Client: The target is adenylate kinase from a Candidatus Woesearchaeota archaeon: MKKVISILGPPGAGKDTQCILASKKFNLKIISPGNILRKEIKKDTSLGKKIKEKIKKGDLIPDKIVEKIINKEIDESRKNVILSGTPRDLRQARKFKIDLLIFLKCSKNEIVARLLKRSKTQHRSDDTKKIIAHRWEIYKELTEPVVDYYKKKYKLKAVNGNLSIKQVSKQITPIIKRMLENNNI

My starting minibinder is: MDLEEVRKQALRIAKRFEEKYGIRLKSMEHAEFVDDVSFLLEFEDENGDIYFLFLTFEEDILDFYFFKKE

Here is the predicted structure of the unmutated complex.
């Protein structure tokens, strides 16, 4: 039975990087909202044309369209799947059948430091610090309920996301390995 | 997509939110990061309530969060 794994965490936690590393180790198909939208646009389908027109007009892409495409890609995959940054919020979590959520637990201070270091405005702008603070608050409002939802379902594994890329990957690797090997009756 | 192109798109989105929700744009701030550009847009309605629209542009894909200030 195909397994669906998700990696979640605050902005700057390294979700995409960890998905790439896990995908290489376990031969997983990576699905993310950005990649799926770009792929659909290139297909020149009715849906792809609709998405392209919305972008051209400066319209936002409804979450329901993104969710439909993600579910289609999961259903069509012959490989086990790893989702990056999905579910986005609790409403979306209820719409996806995810077997394991890996949560990159990070402190606010660590995330602020990472995002400041990655800022092109050289951290001298008060606007940059204000925007980083809002990214953190949005994450708390939307993502923490998702973490609680999967914890209650016994489908959550938290790792220390404050560590280096290699150290975080070393925590994730045995979690995924055990999950993929666990086919108990 | 460069900063000026995404800024123009952010302003078009702001105008649509003004029309849809009956709110008025007060400010737009941005920050550039290695992988994305983020905009924080602040709006006010006729009752003085404050709303935020947070936009993140990563390549050709836009993500957004719209919420009322508590």
């Amino acid at each position: 039975m195909k397994k669906v794994i998700s990696i979640l965490g605050p902005p700057g936690a390294g979700k995409d990087t960890q998905c790439i590393l896990a995908s290489k180790k376990f031969n997983l198909k990576i699905i993310s909202p950005g990649n799926i939208l770009r792929k659909e646009i290139k297909k020149d389908t009715s849906l792809g044309k609709k998405i392209k027109e919305k972008i051209k007009k400066g319209d936002l892409i409804p979450d329901k369209i993104v969710e439909k495409i993600i579910n289609k890609e999961i259903d069509e995959s012959r490989k086990n799947v790893i989702l990056s940054g999905t579910p986005r919020d609790l409403r979306q979590a209820r719409k996806f059948k995810i077997d394991l959520l890996i949560f990159l637990k990070c402190s606010k201070n660590e995330i602020v430091a990472r995002l400041l270091k990655r800022s092109k405005t050289q951290h001298r702008s008060d606007d940059t610090k204000k925007i980083i603070a809002h990214r953190w608050e949005i994450y708390k409002e939307l993502t923490e309920p998702v973490v609680d939802y999967y914890k209650k379902k016994y489908k959550l594994k938290a790792v220390n996301g404050n560590l280096s890329i290699k150290q975080v990957s070393k925590q994730i690797t045995p979690i995924i390995k055990r999950m993929l090997e666990n086919n108990n009756i | 997509m460069d900063l000026e192109e995404v800024r123009k798109q952010a302003l078009r989105i702001a105008k649509r939110f003004e029309e849809k929700y009956g709110i008025r744009l007060k400010s737009m701030e941005h920050a550039e990061f290695v992988d994305d550009v983020s905009f924080l847009l602040e709006f006010e309605d006729e009752n003085g309530d404050i709303y935020f629209l947070f936009l993140t542009f990563e390549e050709d894909i836009l993500d957004f969060y719209f919420f009322k200030k508590e």

What is the site like?

Consultant: It is largely helical, with hydrophobic target residues such as L60, I131 and I138 among charged ones such as R38, D59, K130 and R135. The binder meets it with a helix and a sheet. All structures and binding changes here are a computational model's predictions, not observations.

Client: What does L40F do, in the binder's second strand?

Consultant: Predicted binding is unchanged. Leucine lies against target K130 and H134, while phenylalanine keeps only H134. The ring seems to fit without adding anything, so the starting design remains the template for the next mutant.

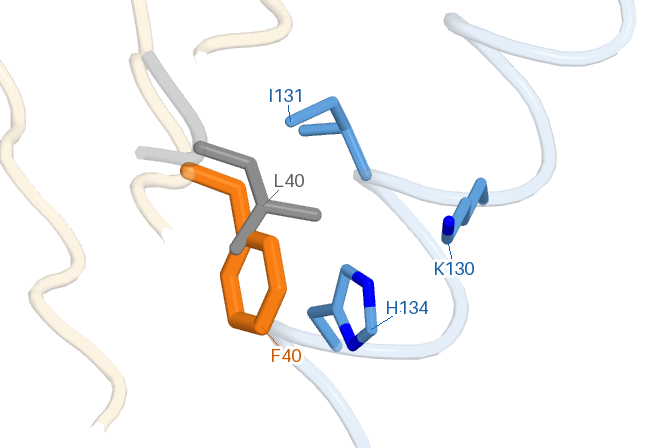
L40F beside target K130, I131 and H134, with the old side chain gray, the new one orange and target residues blue. Only one of the repeated predictions is pictured each time, with dashes for its possible hydrogen bonds; the discussion ignores those that don't recur across predictions.

Client: And R12F/F17W/A31L?

Consultant: This mutant ranks far worse and cannot be placed reliably on the target. In the template, helix residues R12 and F17 graze target G58 and rest on target L60, respectively, while A31 in the first strand fits against target T128 and I131. Crowding is plausible, but no single substitution can be blamed.

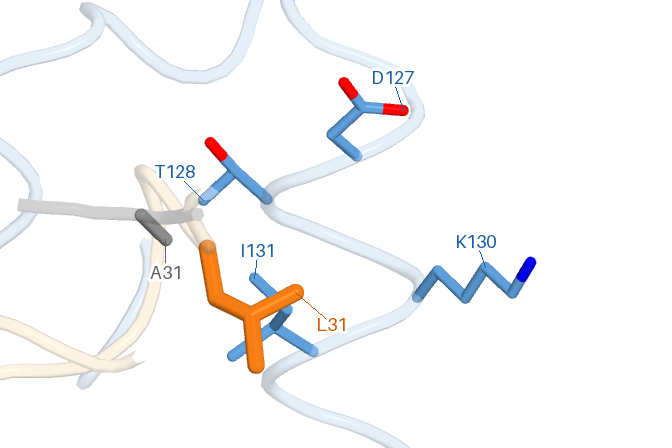
A31L laid onto the earlier pose, near target D127, T128, K130 and I131.

Client: What about F64W, in the fourth strand?

Consultant: Predicted binding is improved, and this becomes the template. Tryptophan retains the contact with target L60 and the backbone hydrogen bond to target R88. Elsewhere, binder Q9 gains a hydrogen bond to the backbone of target I55, and binder R16 reaches target G58. The larger ring may seat the helix better.

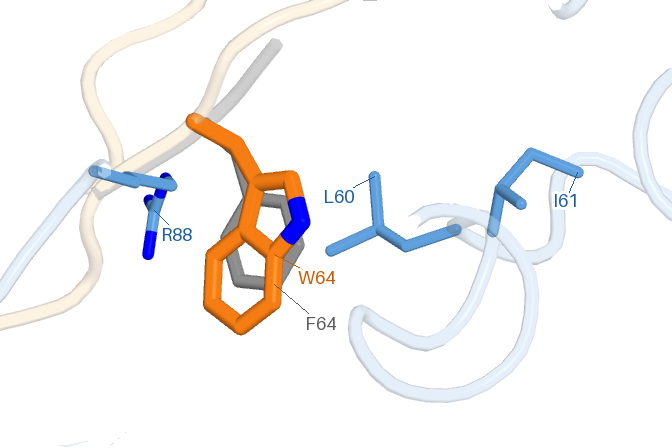
F64W with target L60, I61 and R88.

Client: How does A31I/Y65Q fare?

Consultant: It is far inferior by the score. Isoleucine adds target S119 and I132 to alanine's contacts, but in the fourth strand, glutamine trades tyrosine's contacts with target I138 and L142 for target R88. The binder's helix also loses its hold on target I55 and G58. Lost hydrophobic cover or extra bulk could each be responsible.

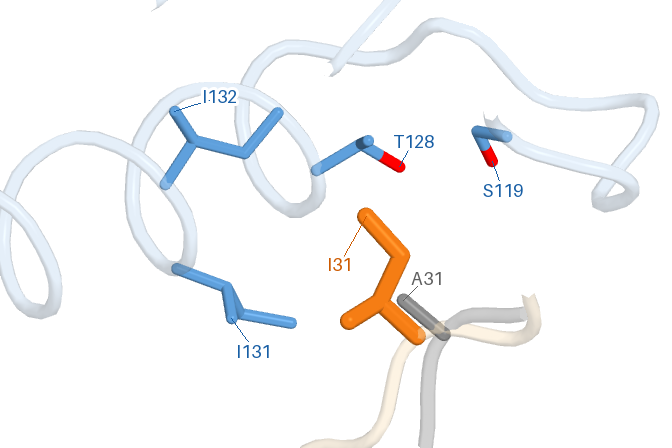
A31I among target S119, T128, I131 and I132.

Client: What happens with E29I, in the first strand?

Consultant: Predicted binding is much weaker, with no dependable placement. The glutamate forms a salt bridge with target K130, which isoleucine cannot make. That pairing apparently outweighs any repulsion from nearby target D127.

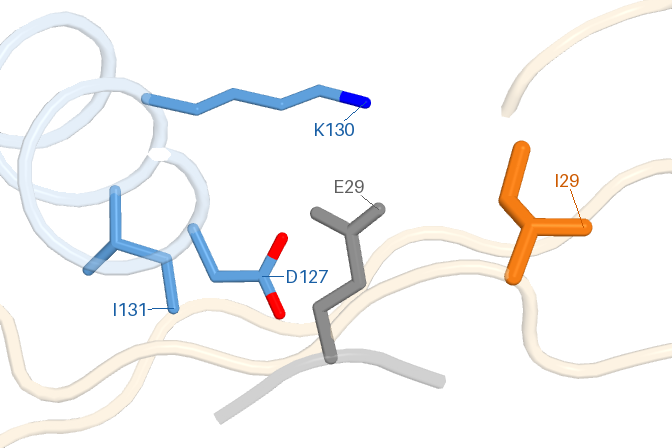
E29I overlaid on the earlier pose, beside target D127, K130 and I131.

Client: And F33W, further along that strand?

Consultant: It is predicted to be very damaging, leaving the binding mode uncertain. Phenylalanine nestles among target L115, S119, T128, I131 and I132. This mostly hydrophobic pocket probably lacks room for tryptophan.

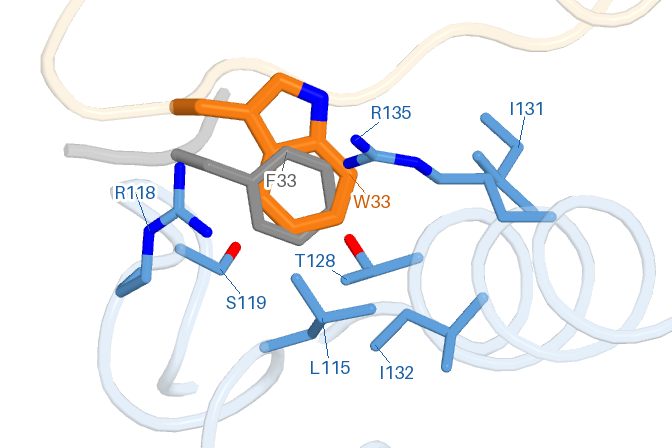
F33W with target L115, R118, S119, T128, I131, I132 and R135.

Client: What does R16P do in the helix?

Consultant: Predicted binding is reduced. Arginine touches target G58 and forms a salt bridge with target D59, whereas proline makes no lasting contact. Besides removing the charge, proline may distort the helix.

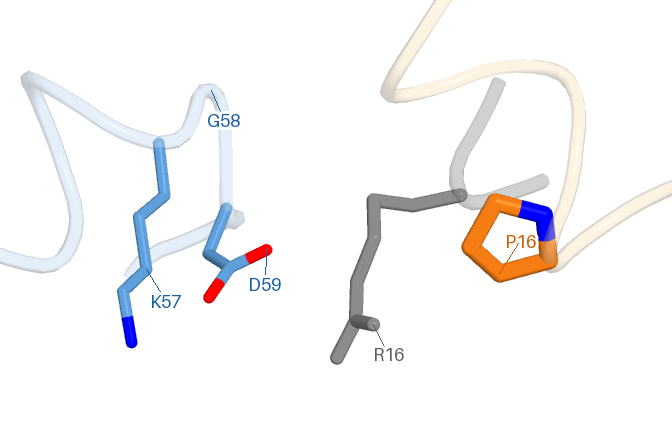
R16P near target K57, G58 and D59.

Client: How about R16N/E32P/V34I?

Consultant: It ranks much worse, and its position on the target is unreliable. Asparagine cannot form the salt bridge with target D59. In the template, binder E32 and V34 make backbone hydrogen bonds with target K120 and R118, respectively. Proline lacks an amide hydrogen and could upset this pairing, though the effects cannot be separated.

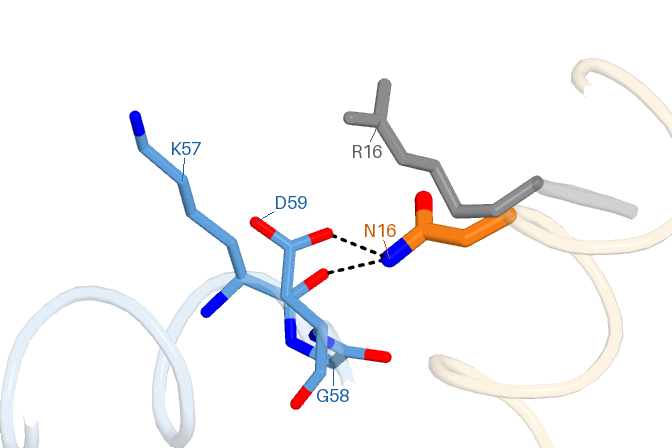
R16N beside target K57, G58 and D59.

Client: And R12K/S38D/F52Y?

Consultant: These are predicted to be tolerated, with no net change, so the template stays. Lysine hydrogen-bonds to the backbone of target K56, which arginine only grazed. In the second strand, aspartate gains a salt bridge with target R135, while position 52 in the third has no steady contact either way. Binder F33 loses target I131, perhaps offsetting the gains.

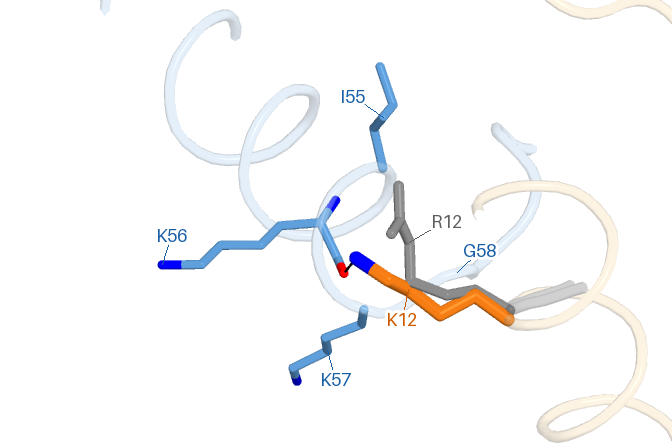
R12K with target I55, K56, K57 and G58.

Client: What about Q9I/I13T, both in the helix?

Consultant: Predicted binding is stronger, making this the new template. Position 9 exchanges its hydrogen bond to target I55 for packing against target K56. Threonine gives up isoleucine's contact with target L60 but hydrogen-bonds to the backbone of target G58. Binder R12 and R16 also bond to the backbone of target K56 and K57, respectively. This stretch seems to welcome hydrogen-bond donors, though neither substitution can be credited alone.

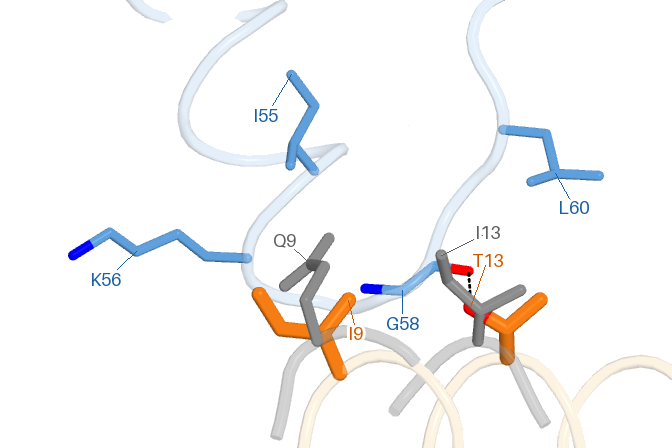
I13T and Q9I with target I55, K56, G58 and L60.

Client: How does F54Q/E59W/W64E do?

Consultant: Predicted binding is greatly reduced. In the third strand, F54 covers target I131, H134, R135 and I138, and glutamine keeps only I138. Tryptophan at loop position 59 forfeits the salt bridge with target R38. Glutamate at 64 still touches target L60, but the bond to target R88 goes. Any of these losses could matter.

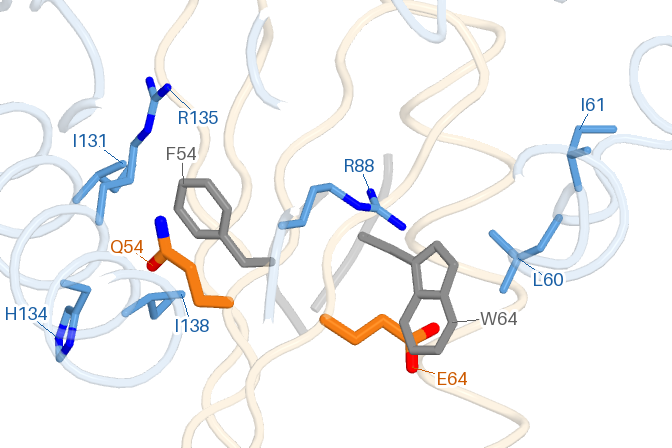
F54Q and W64E with target L60, I61, R88, I131, H134, R135 and I138.

Client: And F33Q?

Consultant: It ranks far below the template. Glutamine loses the pocket contacts and only brushes target K120. Taken with F33W, this suggests the pocket selects for both size and hydrophobicity.

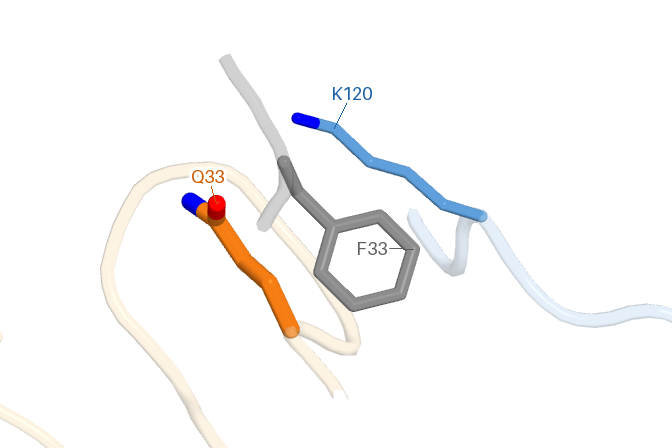
F33Q near target K120, with the old binder laid onto the new pose.

Client: What does R16F/F54R give?

Consultant: Much weaker predicted binding. Phenylalanine at 16 loses the links to target K57 and D59. Arginine at 54 loses target I131 and H134 and puts a positive charge beside target R135. Both look unfavorable, but their shares are unknown.

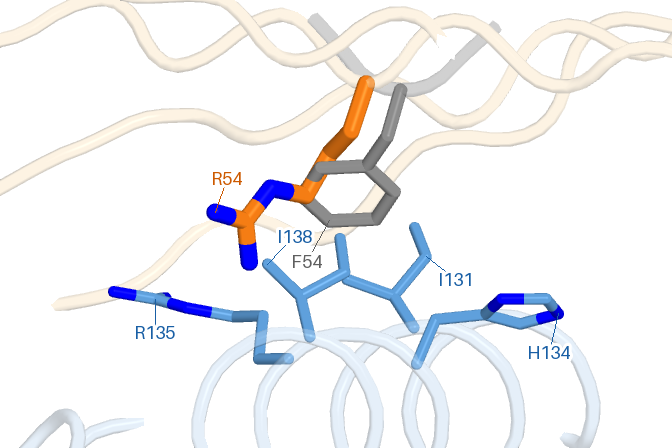
F54R with target I131, H134, R135 and I138.

Client: What about F52Y/F54L/F67R?

Consultant: This combination is predicted to be advantageous and becomes the template. Tyrosine settles against target H134, which phenylalanine only skimmed. Leucine keeps hydrophobic contact with target R135 and I138, while binder L40 picks up the vacated target I131. In the fourth strand, position 67 swaps packing against target I138 for a hydrogen bond to target H134. The gain may come from their joint fit, since F52Y also appeared in a neutral mutant.

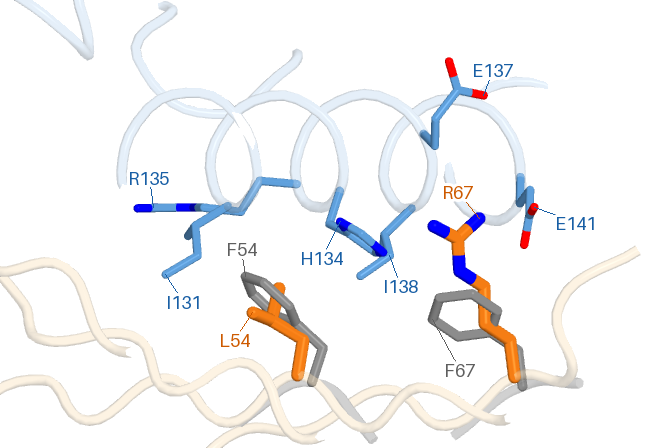
F54L and F67R with target I131, H134, R135, E137, I138 and E141.

Client: And E29I on this template?

Consultant: It again ranks far worse, with no trustworthy placement. The salt bridge with target K130 seems to matter just as much in this background.

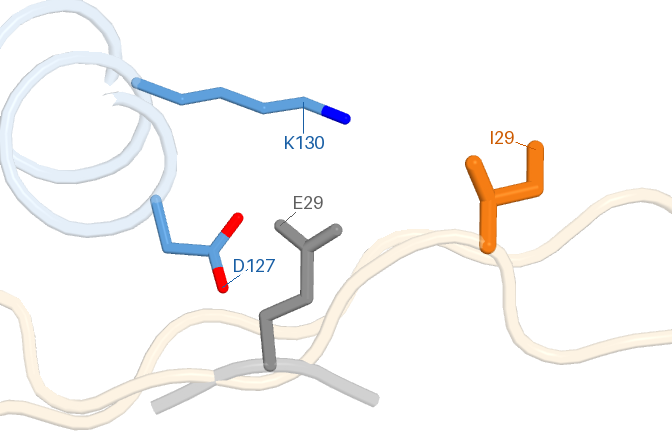
E29I laid onto the earlier pose, near target D127 and K130.

Client: What does nearby S27E do?

Consultant: Predicted binding is about the same, so it is not adopted. Serine has no steady contact, and glutamate only just reaches target K130. An opposite charge probably needs closer engagement to help.

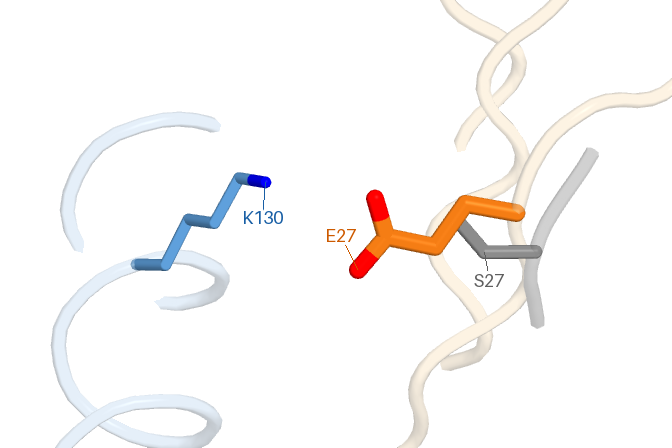
S27E near target K130.

Client: And L62V, in the fourth strand?

Consultant: It ranks level with the template, which stays. The shorter valine almost loses target L60, but binder T13 now touches that residue. Other small gains and losses may cancel.

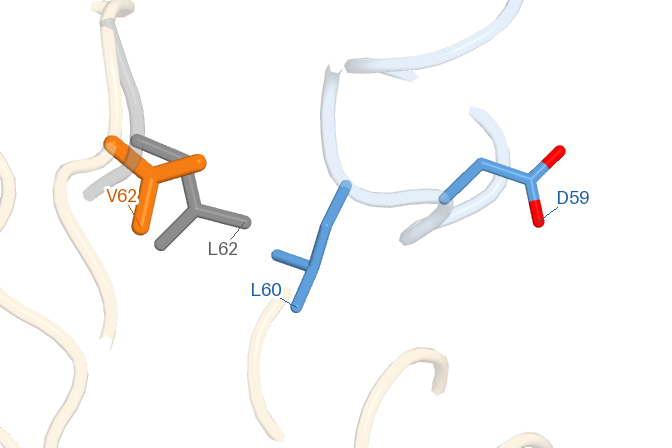
L62V beside target D59 and L60.

Client: Which design is best overall?

Consultant: The one carrying Q9I/I13T/F52Y/F54L/F64W/F67R, which ranks far better than the start and has a confidently predicted interface: MDLEEVRKIALRTAKRFEEKYGIRLKSMEHAEFVDDVSFLLEFEDENGDIYYLLLTFEEDILDWYFRKKE

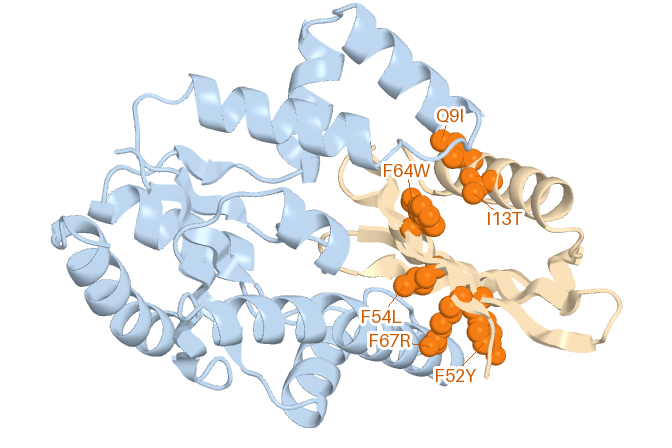
The final complex, target pale blue and binder pale orange, with side chains that differ from the start as orange spheres.

Client: So what does this target want from a binder?

Consultant: The predictions favor phenylalanine at binder position 33 for the pocket around target L115 and I132, glutamate at 29 for target K130, arginine at 16 for target D59, and tryptophan at 64 against target L60. They also favor I9 with T13 along target K56 to G58, and Y52, L54 and R67 together on the target helix bearing H134 and I138.

Less directly, they support keeping binder A31 small, Y65 aromatic, E59 acidic and the backbone pairing at 32 and 34 intact, as these changed only in combinations. Avoid removing the charge at 16 or 29, or putting tryptophan or glutamine at 33, and be wary of polar side chains at 54. Binder positions 27, 40 and 62 appear more forgiving.